Side-chain changes in a minibinder against VirB7

The starting design is a 76-residue minibinder that lays a strand along a strand of its target, the putative lipoprotein VirB7 of a bacterial type IV secretion system, and rests two helices on the target's sheet. Every structure and binding effect described here is a computational prediction, not a measurement.

Target: MKKRYLIITVLILLLSGCNKVTKENYDKIESGMSYNEVVEVLGKPKGCSETLGISNCEWKNDDAMIAITFISNQVTIAVAHGLK

Starting design: DEDDEEEVVFNGYPVKVRAKNVKRVKRLIRAVLDELEQRADDDGDDDDDDQIRYWKMILEILDEIEERLKKLKSDS

Backbone model:
């Protein structure tokens, strides 16, 4: 049984995700960055959707959000709301 | 010619976009919207409605960016 392992994993994800949706990190996102490069800056997204080969991923915390659109695995649009 | 990224604020949303391809990106987003609206009519998924609203907002922002870029070039 790995219940202790699951609890520790959830706690680590919460700590890692809370501070990464920031103006400082959003400023690091540049057009042409790959998905993996964005994840190195922002961490794992809350979720992604894909339509016609265009991916849109969202990072969220309390009242801040970053959404990034990837075309051909390259950041093409980045939008933010509520950044501090 | 290295102005690949423009940043504007639209209704409190700081937006970064690769400026040299805005017209092409708009055409792609219209195709995405058309696909999502057809899917929403077929199955009514709430995720599709959220994405439709997002992409419509992005089109409005891209229109504004194009207009601002045209004005900046006219002034110079």

In the binder's second strand, Pro14, Lys16 and Arg18 form backbone hydrogen bonds with target Ala80, Ala78 and Thr76. Lys16 also bonds to the backbone of target Tyr26, Asp27 and Ile29. In the first helix, Val32 lies against target Thr51, Leu52 and Ile54, and in the second, Trp55 covers target Ile54, Asn56 and Thr69. All changes are made in the binder, and each mutant is compared with the current lead, initially this design.

For Gly12 to Phe, Val15 to Ser and Leu36 to Ser, the predicted effect on binding is a decrease. Ser15 trades packing against target Val79 for a hydrogen bond to His81, Ser36 leaves target Thr51, and Phe12 finds no stable partner. The binder shifts, perhaps because nonpolar contact is lost.

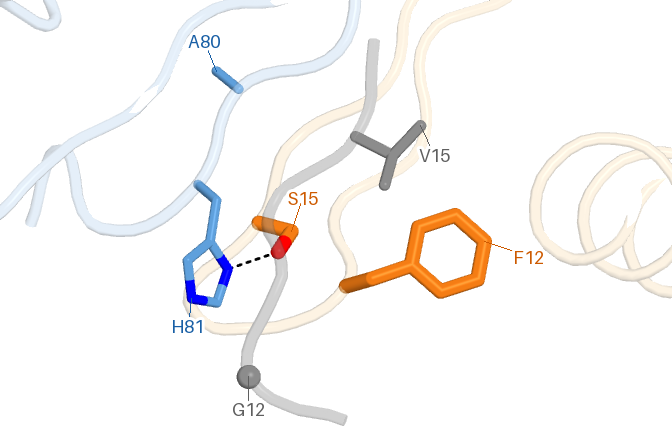
Val15 to Ser and Gly12 to Phe near target Ala80 and His81, with the old binder laid onto the new pose, old side chains gray, new ones orange and target residues blue. In every panel, a dashed line is a polar contact in that particular model; the discussion ignores those that don't recur across predictions.

The mutant with Glu5 to Tyr, Lys16 to Ser, Arg18 to Asn and Tyr54 to Ile has a far looser predicted grip. In the lead, Glu5 and Arg18 meet target Ser31, Lys16 reaches the backbone around target Tyr26, and Tyr54 bonds to target Asn56. The mutant cannot be placed reliably, so loss of these contacts is only an inference.

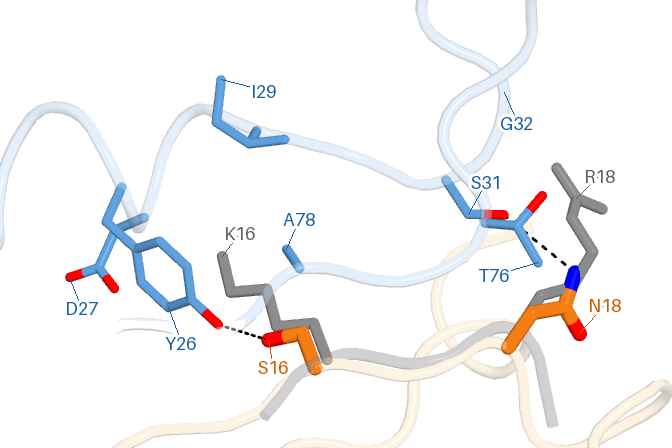
Lys16 to Ser and Arg18 to Asn, with target Tyr26, Asp27, Ile29, Ser31, Thr76 and Ala78.

If Arg18 to Tyr, Val32 to Ala, Gln51 to Ser and Ile58 to Trp are introduced, the target is expected to find the binder a far looser partner. No dependable binding mode emerges. Alanine may cover the patch around target Ile54 poorly, and tryptophan may crowd target Ile77 and Val79, which Ile58 only grazes.

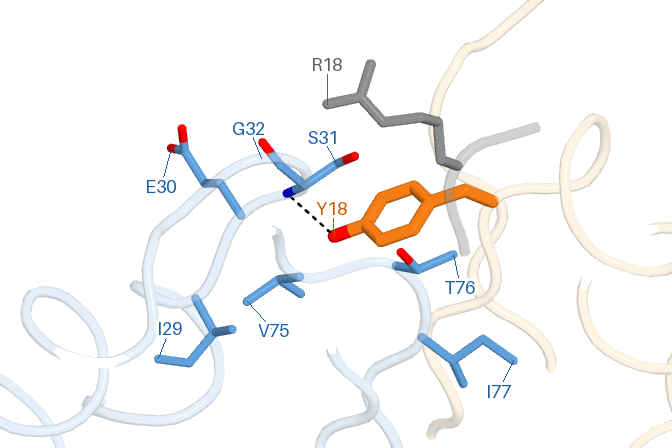
Arg18 to Tyr, with target Ile29, Glu30, Ser31, Thr76 and Ile77.

With Asp4 to Ser, Leu28 to Val, Arg39 to His and Met57 to Gln, computed binding falls sharply. In the lead, Arg39 bonds to target Thr51, Leu28 skims target Ile54 and Ile71, and the other two have no lasting contact. The mutant's placement is uncertain, and these sparse contacts do not explain so large a loss.

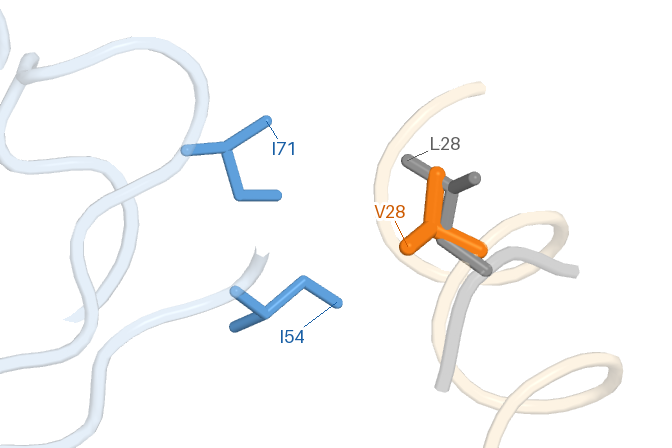
Leu28 to Val beside target Ile54 and Ile71.

The mutant carrying Asp4 to Gln, Tyr13 to Ser, Ala31 to Met and Val32 to Asn is predicted to hold the target much more loosely. Ser13 gives up the tyrosine's packing against target Val79 and His81. Asn32 keeps target Thr51 and Leu52 but loses Ile54, and Met31 adds no firm contact. Polar replacements at two packing sites plausibly account for the decline.

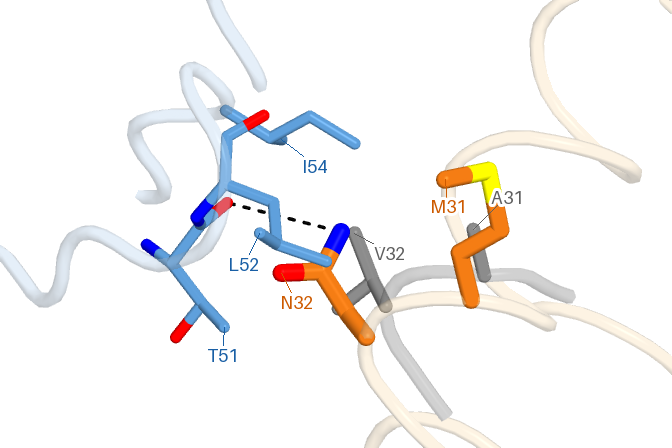
Val32 to Asn and Ala31 to Met, with target Thr51, Leu52 and Ile54.

Building in Pro14 to Ile, Lys16 to Arg and Val32 to Leu is expected to give the target a tighter partner. Ile14 packs against target Tyr26 and keeps the backbone pairing with Ala80. Arg16 retains the bonds to the backbone of target Tyr26 and Ile29 and now meets Asp27 through a salt bridge. Leu32 rests on target Thr51 and Ile54, releasing Leu52. Better nonpolar fit and arginine's broad, charged hydrogen-bonding group may both help, though no change is isolated. This mutant becomes the current lead.

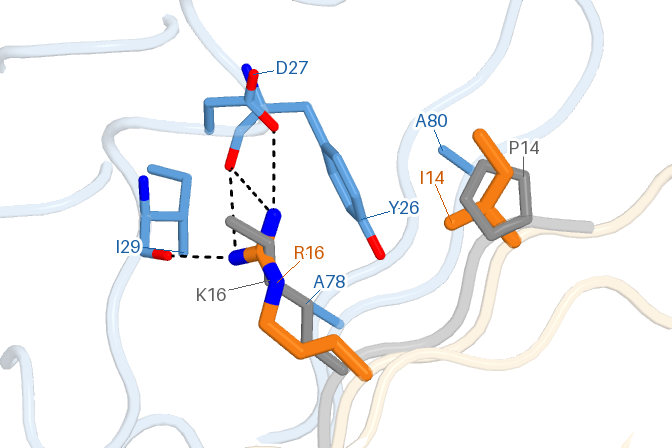
Lys16 to Arg and Pro14 to Ile, with target Tyr26, Asp27, Ile29, Ala78 and Ala80.

For Glu5 to Asp, Glu35 to Lys and Arg39 to Ser, predicted binding is essentially unchanged. Asp5 still bonds to target Ser31, and Ser39 loses only a marginal contact with target Thr51. Lys35 lies against target Thr51 and Leu52, suggesting that the carbon chain matters more here than the charge. These changes are not kept.

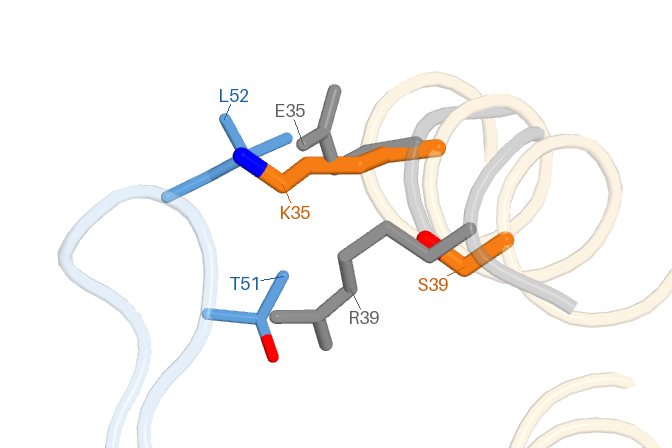
Glu35 to Lys and Arg39 to Ser near target Thr51 and Leu52.

The mutant with Asp4 to Glu, Val17 to Ile, Leu28 to Arg and Asp41 to Ala has a tighter modelled grip. Where Leu28 only brushes the surface, Arg28 packs against target Ile54 and hydrogen-bonds to the backbone of target Leu52, a job suited to its long stem and polar tip. The other changes add no contacts, making Arg28 the likeliest, though unproven, contributor. All four enter the current lead.

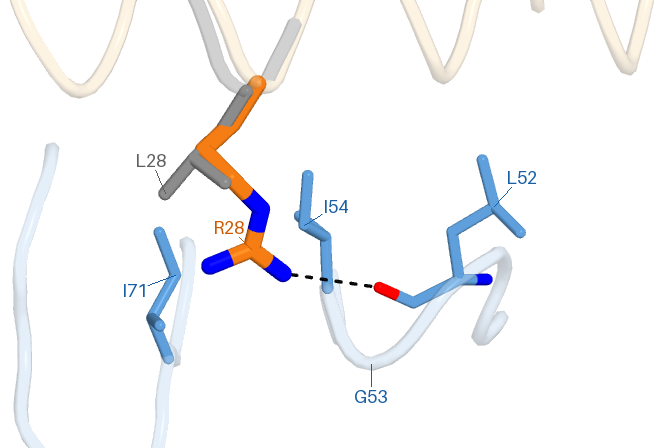
Leu28 to Arg, with target Leu52, Gly53, Ile54 and Ile71.

If Asn11 to Ser, Arg16 to Pro, Leu32 to Lys and Tyr54 to Leu are made, the binder is predicted to be a much looser partner. It has no trustworthy position on the target. Proline lacks both the amide hydrogen used in strand pairing and arginine's reach, while lysine brings a charge toward target Ile54. Either could disrupt the interface.

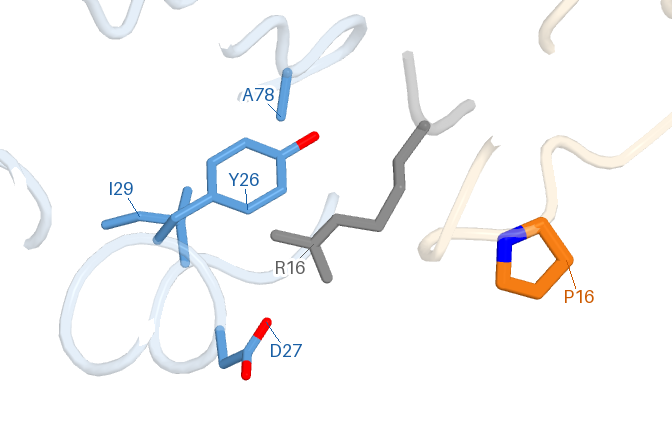
Arg16 to Pro, with the mutant laid onto the earlier design's pose beside target Tyr26, Asp27, Ile29 and Ala78.

Asn21 to Asp, Leu33 to Ile, Asp46 to Glu and Asp75 to Asn leave computed binding about the same. None of these positions engages the target consistently before or after, and the current lead stands.

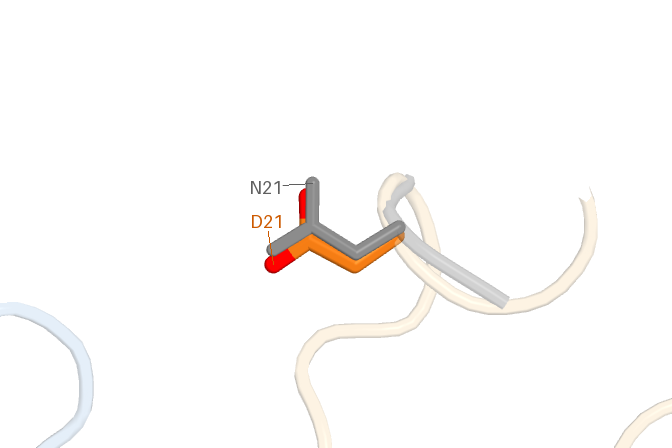
Asn21 to Asp, with no target residue close enough to draw.

With Tyr13 to Ser, Ile14 to Trp and Tyr54 to Asn, the predicted grip is far looser. Ser13 hydrogen-bonds to target His81 instead of packing against it, Trp14 spreads over target Lys23 and Tyr26, and Asn54 loses light contacts with target Asn56, Ala67 and Val79. Binder Arg16 also regains a salt bridge to target Asp27 that the current lead lacks. The added contacts apparently fail to offset the lost packing.

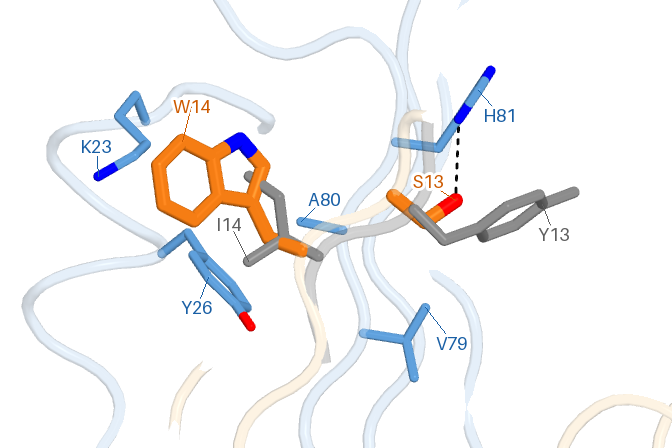
Ile14 to Trp and Tyr13 to Ser, with target Lys23, Tyr26, Val79, Ala80 and His81.

Given Asn21 to Asp, Ile61 to Ala, Lys73 to Ala and Ser76 to Gln, the binder is expected to be a tighter partner. None of the four holds a contact with the target in either form. Elsewhere, binder Arg16 gains packing against target Ala78, while Val15 loses target Val79 and Arg18 loses a bond to the backbone of target Ser31. The contacts do not explain the gain. This mutant becomes the current lead.

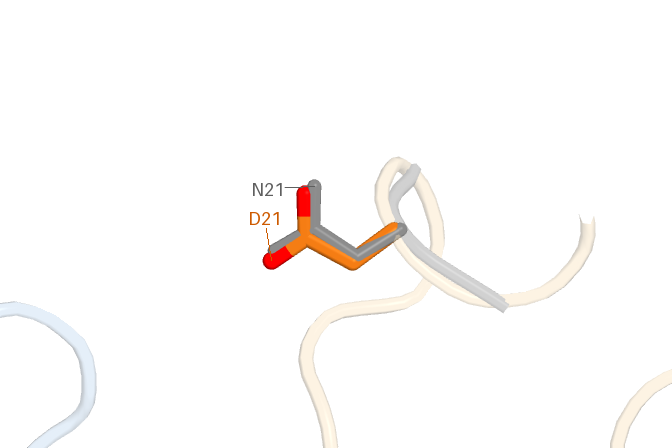
Asn21 to Asp, shown without target residues because none lies near enough.

For Gly12 to Glu, Tyr13 to Arg, Arg28 to Tyr and Trp55 to Tyr, the prediction is a decrease in binding. Arg13 packs against target Val79 and His81, but Tyr28 turns to target Ile71, abandoning Ile54 and the bond to Leu52. Tyr55 retains only a trace of the tryptophan's contacts. Poorer coverage around target Ile54 is a likely cause.

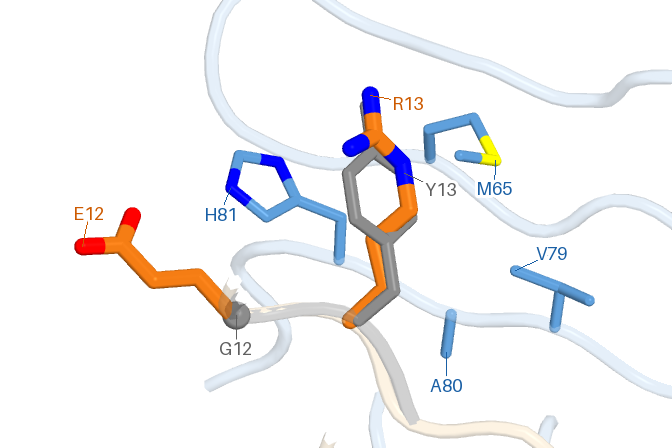
Tyr13 to Arg and Gly12 to Glu, with target Met65, Val79, Ala80 and His81.

The mutant with Tyr13 to Val, Asp49 to Ala and Asp50 to Gly is predicted to grip about as tightly as the current lead. Valine still packs against target His81, so an aromatic ring seems unnecessary there, and the other two positions remain out of contact. The changes are not carried forward.

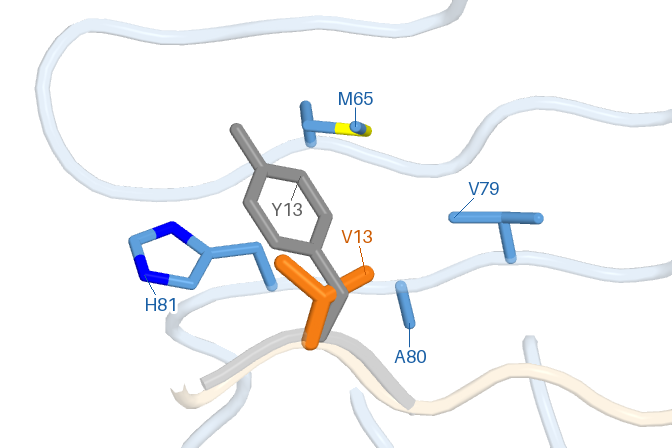
Tyr13 to Val, with target Met65, Val79, Ala80 and His81.

If Tyr13 to Leu, Arg16 to Gln and Leu36 to Asp are introduced, the target is expected to find a far looser partner. Leu13 lies against target Val79 and His81. Gln16 keeps its backbone pairing with target Ala78 but loses Tyr26 and Ile29. Asp36 has no stable contact, and binder Trp55 slips off target Ile54 and Thr69. The loss probably reflects weakening of both the strand and helix contacts.

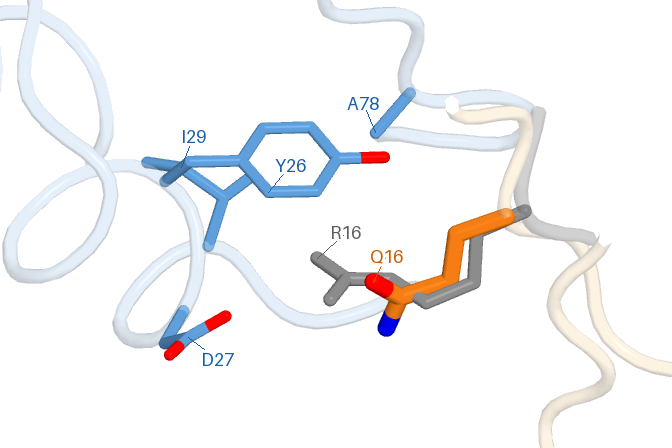
Arg16 to Gln, with target Tyr26, Asp27, Ile29 and Ala78.

Glu7 to Phe, Arg18 to Gln, Arg24 to Met and Leu32 to Tyr bring a large decrease in predicted binding. Gln18 stays on target Ser31 and Met24 settles against target Ile71, but Tyr32 exchanges target Ile54 for Leu52. Binder Arg28 loses its bond to target Leu52, and Trp55 leaves target Ile54, suggesting that the bulky ring disturbs its neighbours.

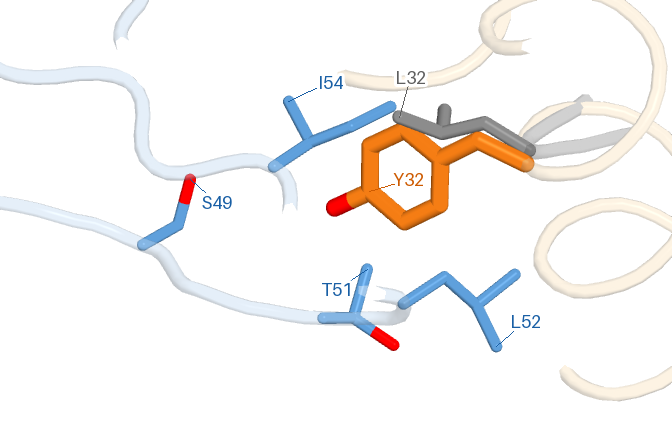
Leu32 to Tyr, with target Ser49, Thr51, Leu52 and Ile54.

The best design overall carries Asp4 to Glu, Pro14 to Ile, Lys16 to Arg, Val17 to Ile, Asn21 to Asp, Leu28 to Arg, Val32 to Leu, Asp41 to Ala, Ile61 to Ala, Lys73 to Ala and Ser76 to Gln. Its predicted binding is far better than that of the starting design, and its interface is modelled with confidence.

Final design: DEDEEEEVVFNGYIVRIRAKDVKRVKRRIRALLDELEQRAADDGDDDDDDQIRYWKMILEALDEIEERLKKLASDQ

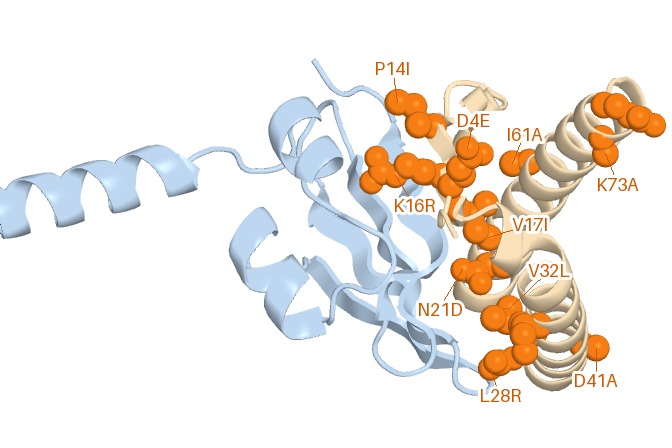
The final complex, with the target pale blue, the binder pale orange and side chains that differ from the start as orange spheres.

The predictions favor a binder strand that pairs with target Ala78 and Ala80. Along it, they favor a side chain at binder position 13 that packs against target His81, such as tyrosine or valine, isoleucine at 14 against target Tyr26, and a long, positively charged donor at 16 that reaches the backbone of target Tyr26 and Ile29. On the helices, they favor surrounding target Ile54 with arginine at 28, a medium-sized aliphatic residue at 32 and tryptophan at 55. Binder Glu5 and Arg18 add contacts at target Ser31, as Val25 does at target Ile77, while binder positions 35 and 39 appear tolerant.

Because the changes come in groups, these preferences remain inferences. The predictions weigh against serine at binder position 13, against serine, glutamine or proline at 16, against valine or tyrosine at 28, against a tiny, polar, charged or aromatic residue at 32, and against a smaller ring at 55.